Interviewer: A glutamate on one of the target's helices sits among the binder's hydrophobic side chains and arginines. The target is an XRE family transcriptional regulator from Rhodococcus hoagii: MAYAIRLRRDELEHHMAAAGMTQQKDLAAAMHMSEPAISRALNHGRFGEGFIAGLLGAFPSLAFEDFFEIVAEERRYTVRQAAQRLGAPEAWYTEQLIAGVLPGRMIRSQWWLTERDIAACVDRLANSSRS

The starting design is a 75-residue minibinder: MRSYREGRAILRSLIRQVFGLDDDDEDDFPYFDGDRDELLASIFLRILRRHFGVDDITYDEVVEEIRDFRRARRR

A model of the two together, with the target as the first chain:
């Protein structure tokens, strides 16, 4: 299970408005961060430790939960990562995915796998000792 | 209530998420009168306790995990 931190943009905009910050440049100034860094966080959800710390510093009466939420995300594995974890050949695993024998999904010309998909492979290997 | 091992795994997931997103945020880190890792540790500890019910990881352990991650990533 992997976890992601997501910005609650509507909550942030609410608190910005309450503080008289009507534009992203106002937030950038209050946080002592560049406007491009603010734009990436607000428009693309791309931020790190500096944005989190700066936002909490700019609004010291508020807490992490007022601006951010934590979501559980199903971790994604490549075929290489899954095969390496199982000690199985990558080419074999790819063939099973293409044939529909093992679960997985093709997204943007890339196979990706979940923990459940890998577990299904483990179960198949445990019941099948053939080459 | 999660086990200590599960709590450590959650902590590492949070650290990877925050430190793995964008290098530009480090260049724009706002002035902070104090240790940056200690600030982040208080945030992660709050998350661990309030969202995950993890009570058996200490503040100092969170600080050390952050510093270990920085050392491994930067050098």
């Amino acid at each position: 299970m992997a976890y992601a931190i997501r910005l609650r943009r509507d909550e942030l905009e609410h608190h910005m408005a309450a503080a008289g910050m009507t534009q992203q440049k106002d937030l950038a100034a209050a946080m002592h961060m560049s406007e491009p860094a603010i734009s990436r966080a607000l428009n693309h959800g791309r931020f790190g430790e500096g944005f989190i710390a700066g936002l909490l510093g700019a609004f010291p009466s508020l807490a992490f939960e007022d601006f951010f939420e934590i979501v559980a995300e199903e971790r994604r594995y490549t075929v290489r990562q899954a095969a390496q974890r199982l000690g199985a050949p990558e080419a074999w695993y790819t063939e099973q995915l293409i044939a529909g024998v093992l679960p997985g999904r093709m997204i943007r010309s890339q196979w990706w796998l979940t923990e459940r998909d890998i577990a299904a492979c483990v179960d198949r290997l445990a019941n099948s000792s053939r080459s | 209530m999660r086990s200590y091992r599960e709590g450590r795994a959650i902590l590492r997931s949070l650290i990877r998420q925050v430190f793995g997103l964008d290098d530009d945020d480090e260049d724009d880190f706002p002035y902070f009168d104090g240790d940056r890792d200690e600030l982040l540790a208080s945030i992660f500890l709050r998350i661990l306790r309030r969202h995950f019910g993890v009570d058996d990881i200490t503040y100092d352990e969170v600080v050390e995990e952050i510093r270990d991650f920085r050392r491994a990533r930067r050098r």

What surrounds that glutamate?

Designer: Target E49 forms salt bridges with binder R36 and R70, while binder V18, F19 and L40 lie against it. These structures, and every effect I describe, are computed predictions rather than measurements.

Interviewer: What does E26P do, in the loop after the binder's first helix?

Designer: It is predicted to be tolerated, and the starting design remains the incumbent. E26 holds a negative charge near target E49, whereas proline makes no lasting contact. Removing that apparent repulsion brings no clear gain.

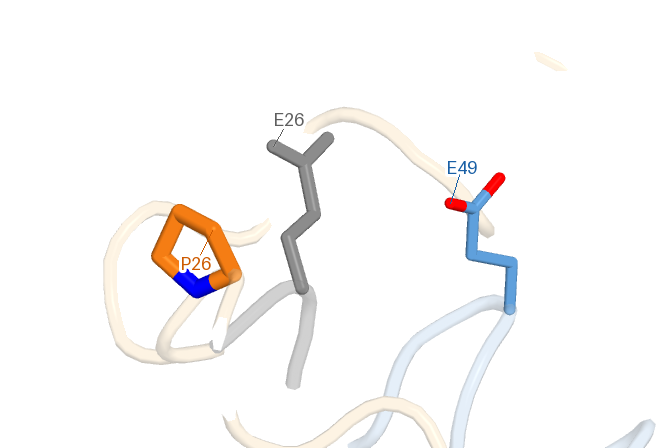
E26P beside target E49, with the old side chain gray, the new one orange and the target blue. Here and below, any dashes link polar atoms that lie close in one sampled model; the discussion ignores those that don't recur across predictions.

Interviewer: And V18T, in the first helix?

Designer: The predicted effect is neutral, so valine stays. It touches target G48, E49 and I52. Threonine, similar in shape but more polar, loses I52, and binder F29 also leaves target A53, without evident cost.

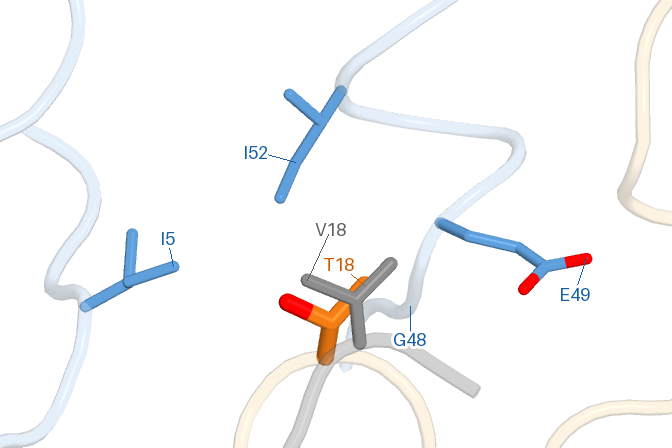
V18T with target I5, G48, E49 and I52.

Interviewer: How does the loop swap L21V fare?

Designer: It comes out ahead in the prediction and becomes the incumbent. Leucine rests against target F47; the shorter, branched valine meets G48 too. Binder V18 gains a backbone hydrogen bond with target E49, and binder F32 and R36 reach target A53, while binder F29 leaves target E49, G50 and A53. The benefit may come from the loop settling differently.

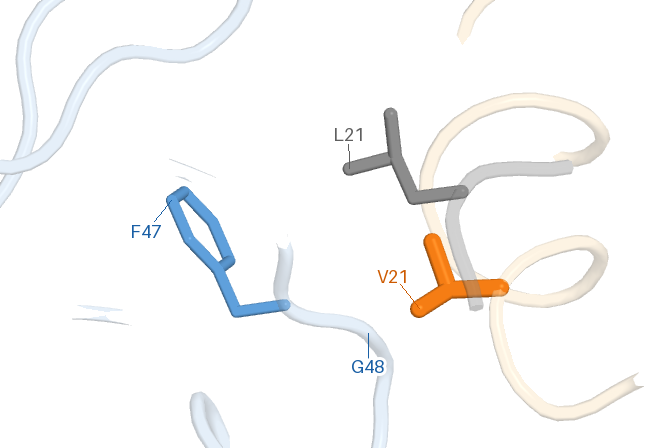
L21V with target F47 and G48.

Interviewer: What about R46L, in the second helix?

Designer: It is predicted to impair binding, so arginine stays. Leucine still touches target E65 but cannot replace arginine's salt bridge, which suggests that charge matters here. Binder F32 and L40 also lose touch with target A53 and I52, respectively.

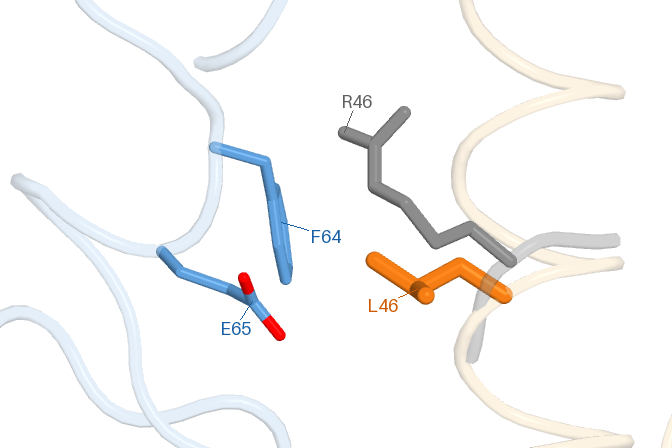
R46L with target F64 and E65.

Interviewer: And R36D, earlier in that helix?

Designer: That trial scores below the incumbent and is dropped. Arginine lies against target E49 and A53, forming a salt bridge with the glutamate. Aspartate plausibly repels E49, but the binder's placement becomes too uncertain to describe its new contacts.

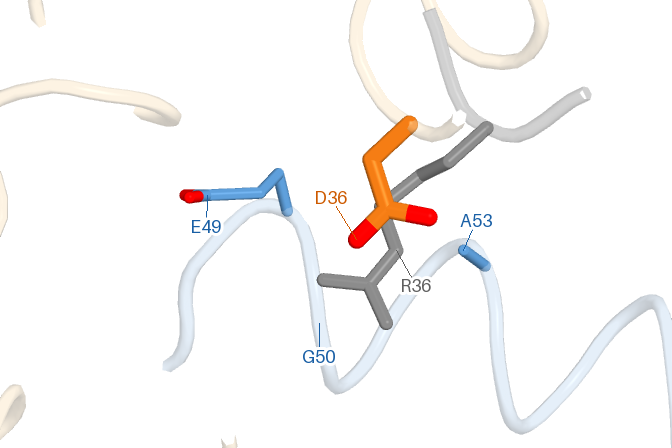
R36D with target E49, G50 and A53.

Interviewer: What happens with R36F?

Designer: It comes out level in the prediction and is not kept. Phenylalanine covers target E49 and A53 without the salt bridge, while binder V18 loses target G48 and binder L39 loses target A53 and L56. The ring's packing may compensate for the missing charge in this setting.

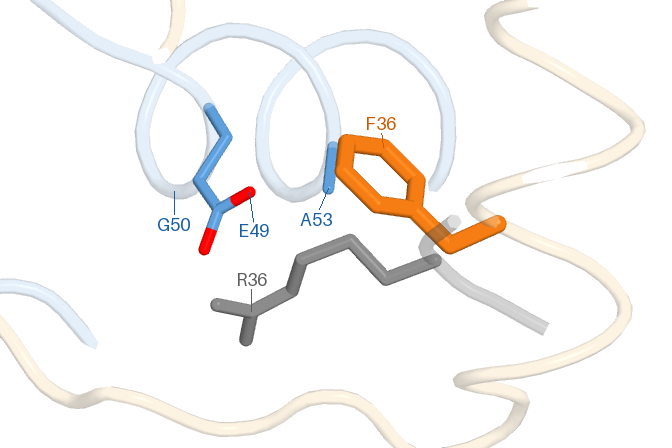
R36F with target E49, G50 and A53.

Interviewer: Back in the loop, what does D22V do?

Designer: The predicted effect is negative, so aspartate remains. D22 has no stable target contact in the incumbent, while valine reaches target F47. However, binder V21 and F32 lose target G48 and A53, respectively, and target L56 trades binder L39 for I43. The new contact may come at the expense of the loop's arrangement.

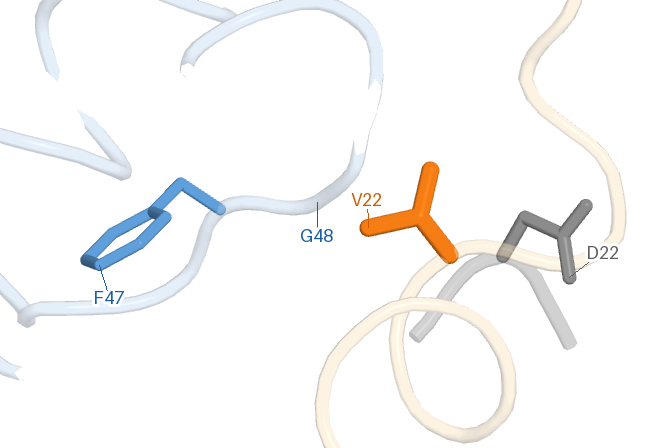
D22V with target F47 and G48, the old binder overlaid on the new pose.

Interviewer: And F32L, further along the loop?

Designer: It scores alongside the incumbent, which stands. Phenylalanine touches target A53, leucine finds no regular partner, and binder L39 loses target L56. The ring therefore seems dispensable.

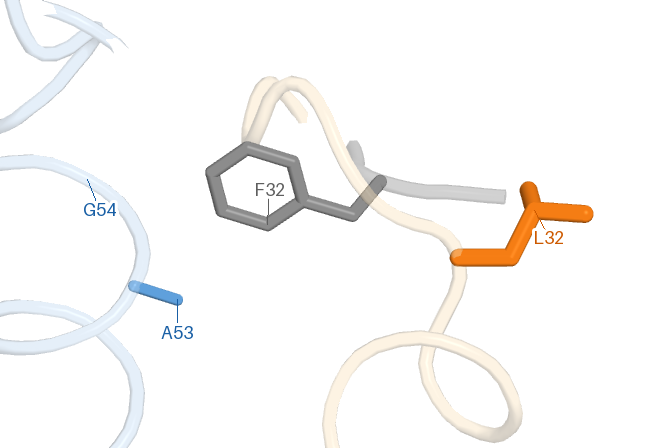
F32L with target A53 and G54.

Interviewer: How about R50K, in the second helix?

Designer: It comes out behind in the prediction and is set aside. Arginine forms a salt bridge with target E65, which lysine only grazes. Binder I43 gains target L56, while binder F32 loses target A53. Both side chains are positive, so arginine's reach and broader hydrogen-bonding group may be the difference.

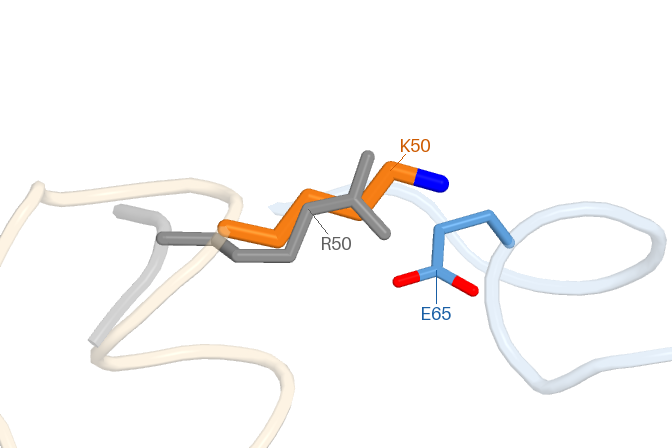
R50K with target E65.

Interviewer: What does R70Y do, in the third helix?

Designer: The swap is predicted to be damaging, and arginine is retained. The salt bridge to target E49 disappears, tyrosine establishes no lasting contact, and binder L39 loses target L56. An ion pair lost without replacement is the likely cost.

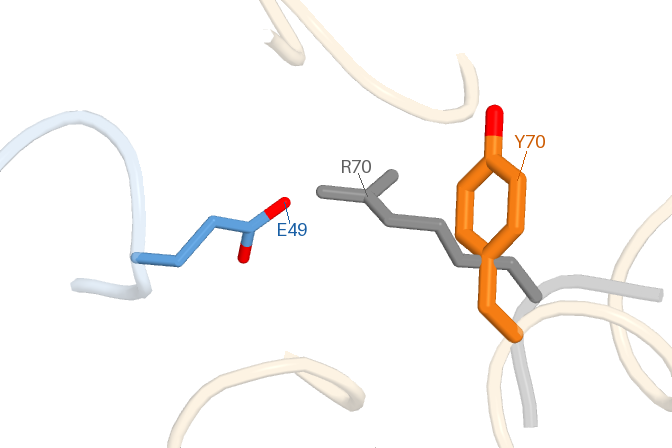
R70Y with target E49.

Interviewer: And L40F, in the second helix?

Designer: It is predicted to improve binding greatly, and joins L21V in the new incumbent. Leucine touches target E49 and I52; phenylalanine keeps both and extends to A53, although binder V18 loses target G48. The larger ring probably fills the space against this target helix more completely, burying more nonpolar surface.

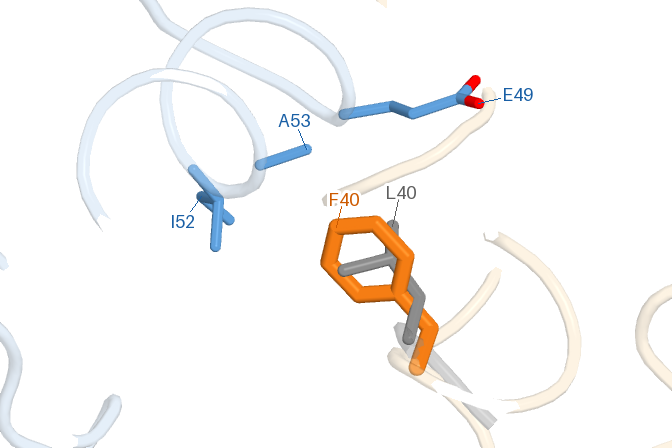
L40F with target E49, I52 and A53.

Interviewer: On that background, what about R36Y?

Designer: It scores below the incumbent, so R36 stays. Tyrosine preserves the contacts with target E49 and A53 but gives up the salt bridge. Phenylalanine does likewise without penalty in the earlier trial, so that loss alone is an incomplete explanation. Either the hydroxyl or the neighboring binder F40 could matter, and these trials cannot separate them.

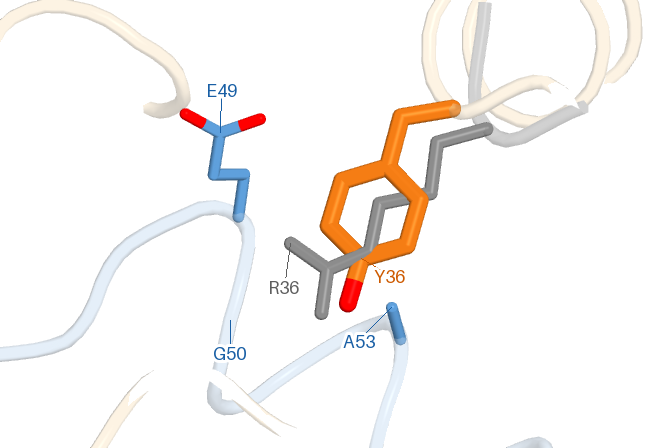
R36Y with target E49, G50 and A53.

Interviewer: What comes of Y4R, near the start of the first helix?

Designer: The prediction is essentially unchanged, and so is the incumbent. Neither side chain consistently touches the target, as expected for a position outside the interface.

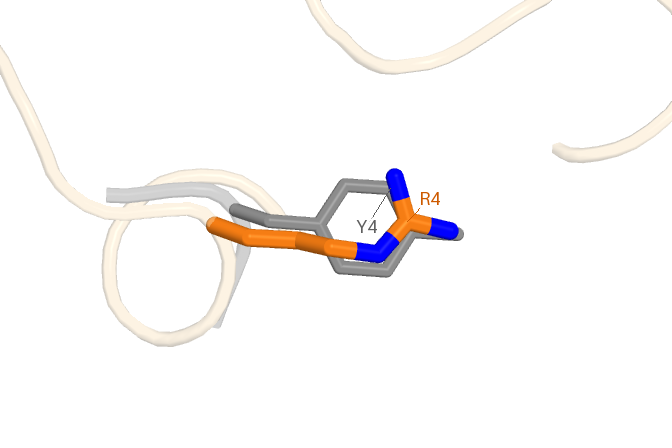
Y4R, with no target residue near enough to draw.

Interviewer: And V21S, in the loop?

Designer: It is predicted to be tolerated, though valine is kept. Valine now rests against target G48, while serine only brushes F47 and G48. Binder R2 gains a hydrogen bond to target Y3, and binder D23 gains a backbone hydrogen bond to target R40 and contact with target R46. These may compensate, or this position may simply suit something smaller than leucine.

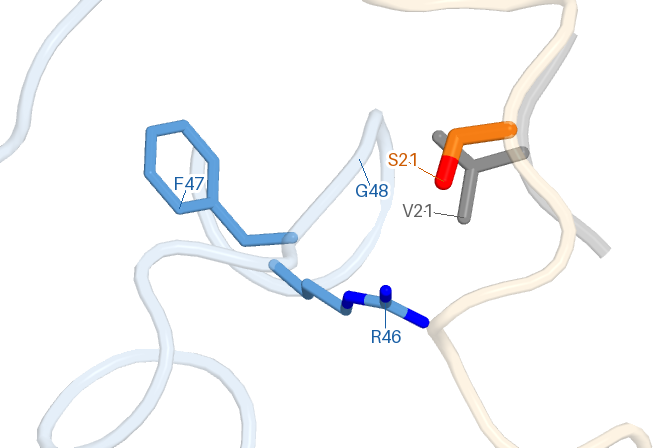
V21S with target R46, F47 and G48.

Interviewer: How does L39M fare, in the second helix?

Designer: Its predicted effect is neutral, leaving leucine in place. Leucine spans target A53 and L56, whereas the more flexible methionine keeps only A53. Binder R36 also lies less closely against target E49, with no apparent penalty.

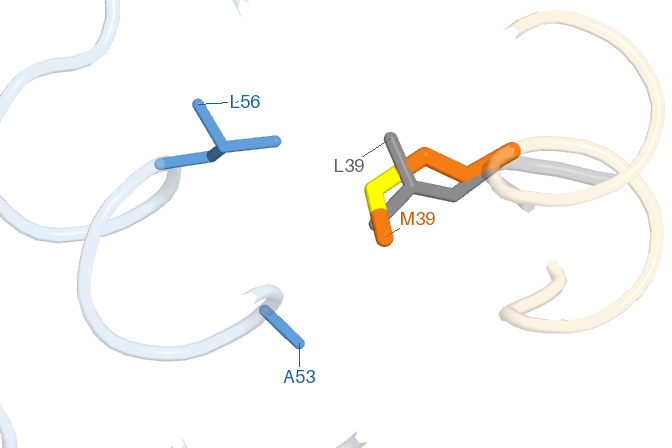
L39M with target A53 and L56.

Interviewer: And I47M, in the same helix?

Designer: It scores about even with the incumbent and is not adopted. Methionine keeps isoleucine's contacts with target F64 and I70 and adds E65. Binder S13, L14, Q17 and H51 gain or lose contacts around target Y3, I5 and I70. Either hydrophobic side chain seems to suit this patch.

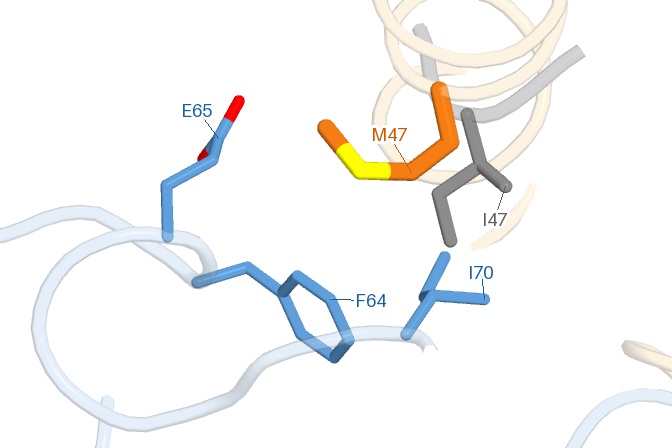
I47M with target F64, E65 and I70.

Interviewer: Which design is best overall?

Designer: The one carrying L21V and L40F, which comes out far ahead of the start in the prediction and has a confidently modelled interface: MRSYREGRAILRSLIRQVFGVDDDDEDDFPYFDGDRDELFASIFLRILRRHFGVDDITYDEVVEEIRDFRRARRR

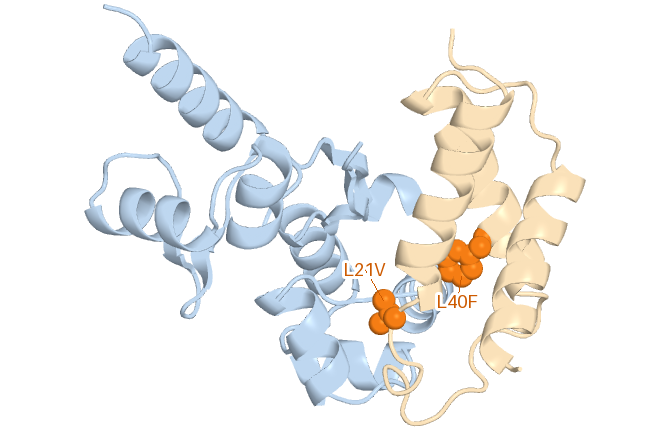
The final complex, with the target pale blue, the binder pale orange and the L21V and L40F side chains as orange spheres.

Interviewer: So what does this target want from a binder?

Designer: The predictions favor close hydrophobic packing along target E49, I52 and A53, especially from phenylalanine at binder position 40, supported by binder V18, F19 and L39. At binder position 21, beside target G48, they prefer valine to leucine, with serine comparable to valine. Binder I43, I47, H51 and F52 cover the patch around target F64 and I70, while binder Q17 hydrogen-bonds to the target backbone at Y3 and I5.

They also favor arginine at binder position 70, facing target E49, and at 46 and 50, near target E65, although the R50 salt bridge is not evident in the final model. Binder position 36 suits arginine, with phenylalanine tolerated alongside L40. They disfavor aspartate there, tyrosine there alongside F40, and valine in place of binder D22, even though that valine adds a hydrophobic contact.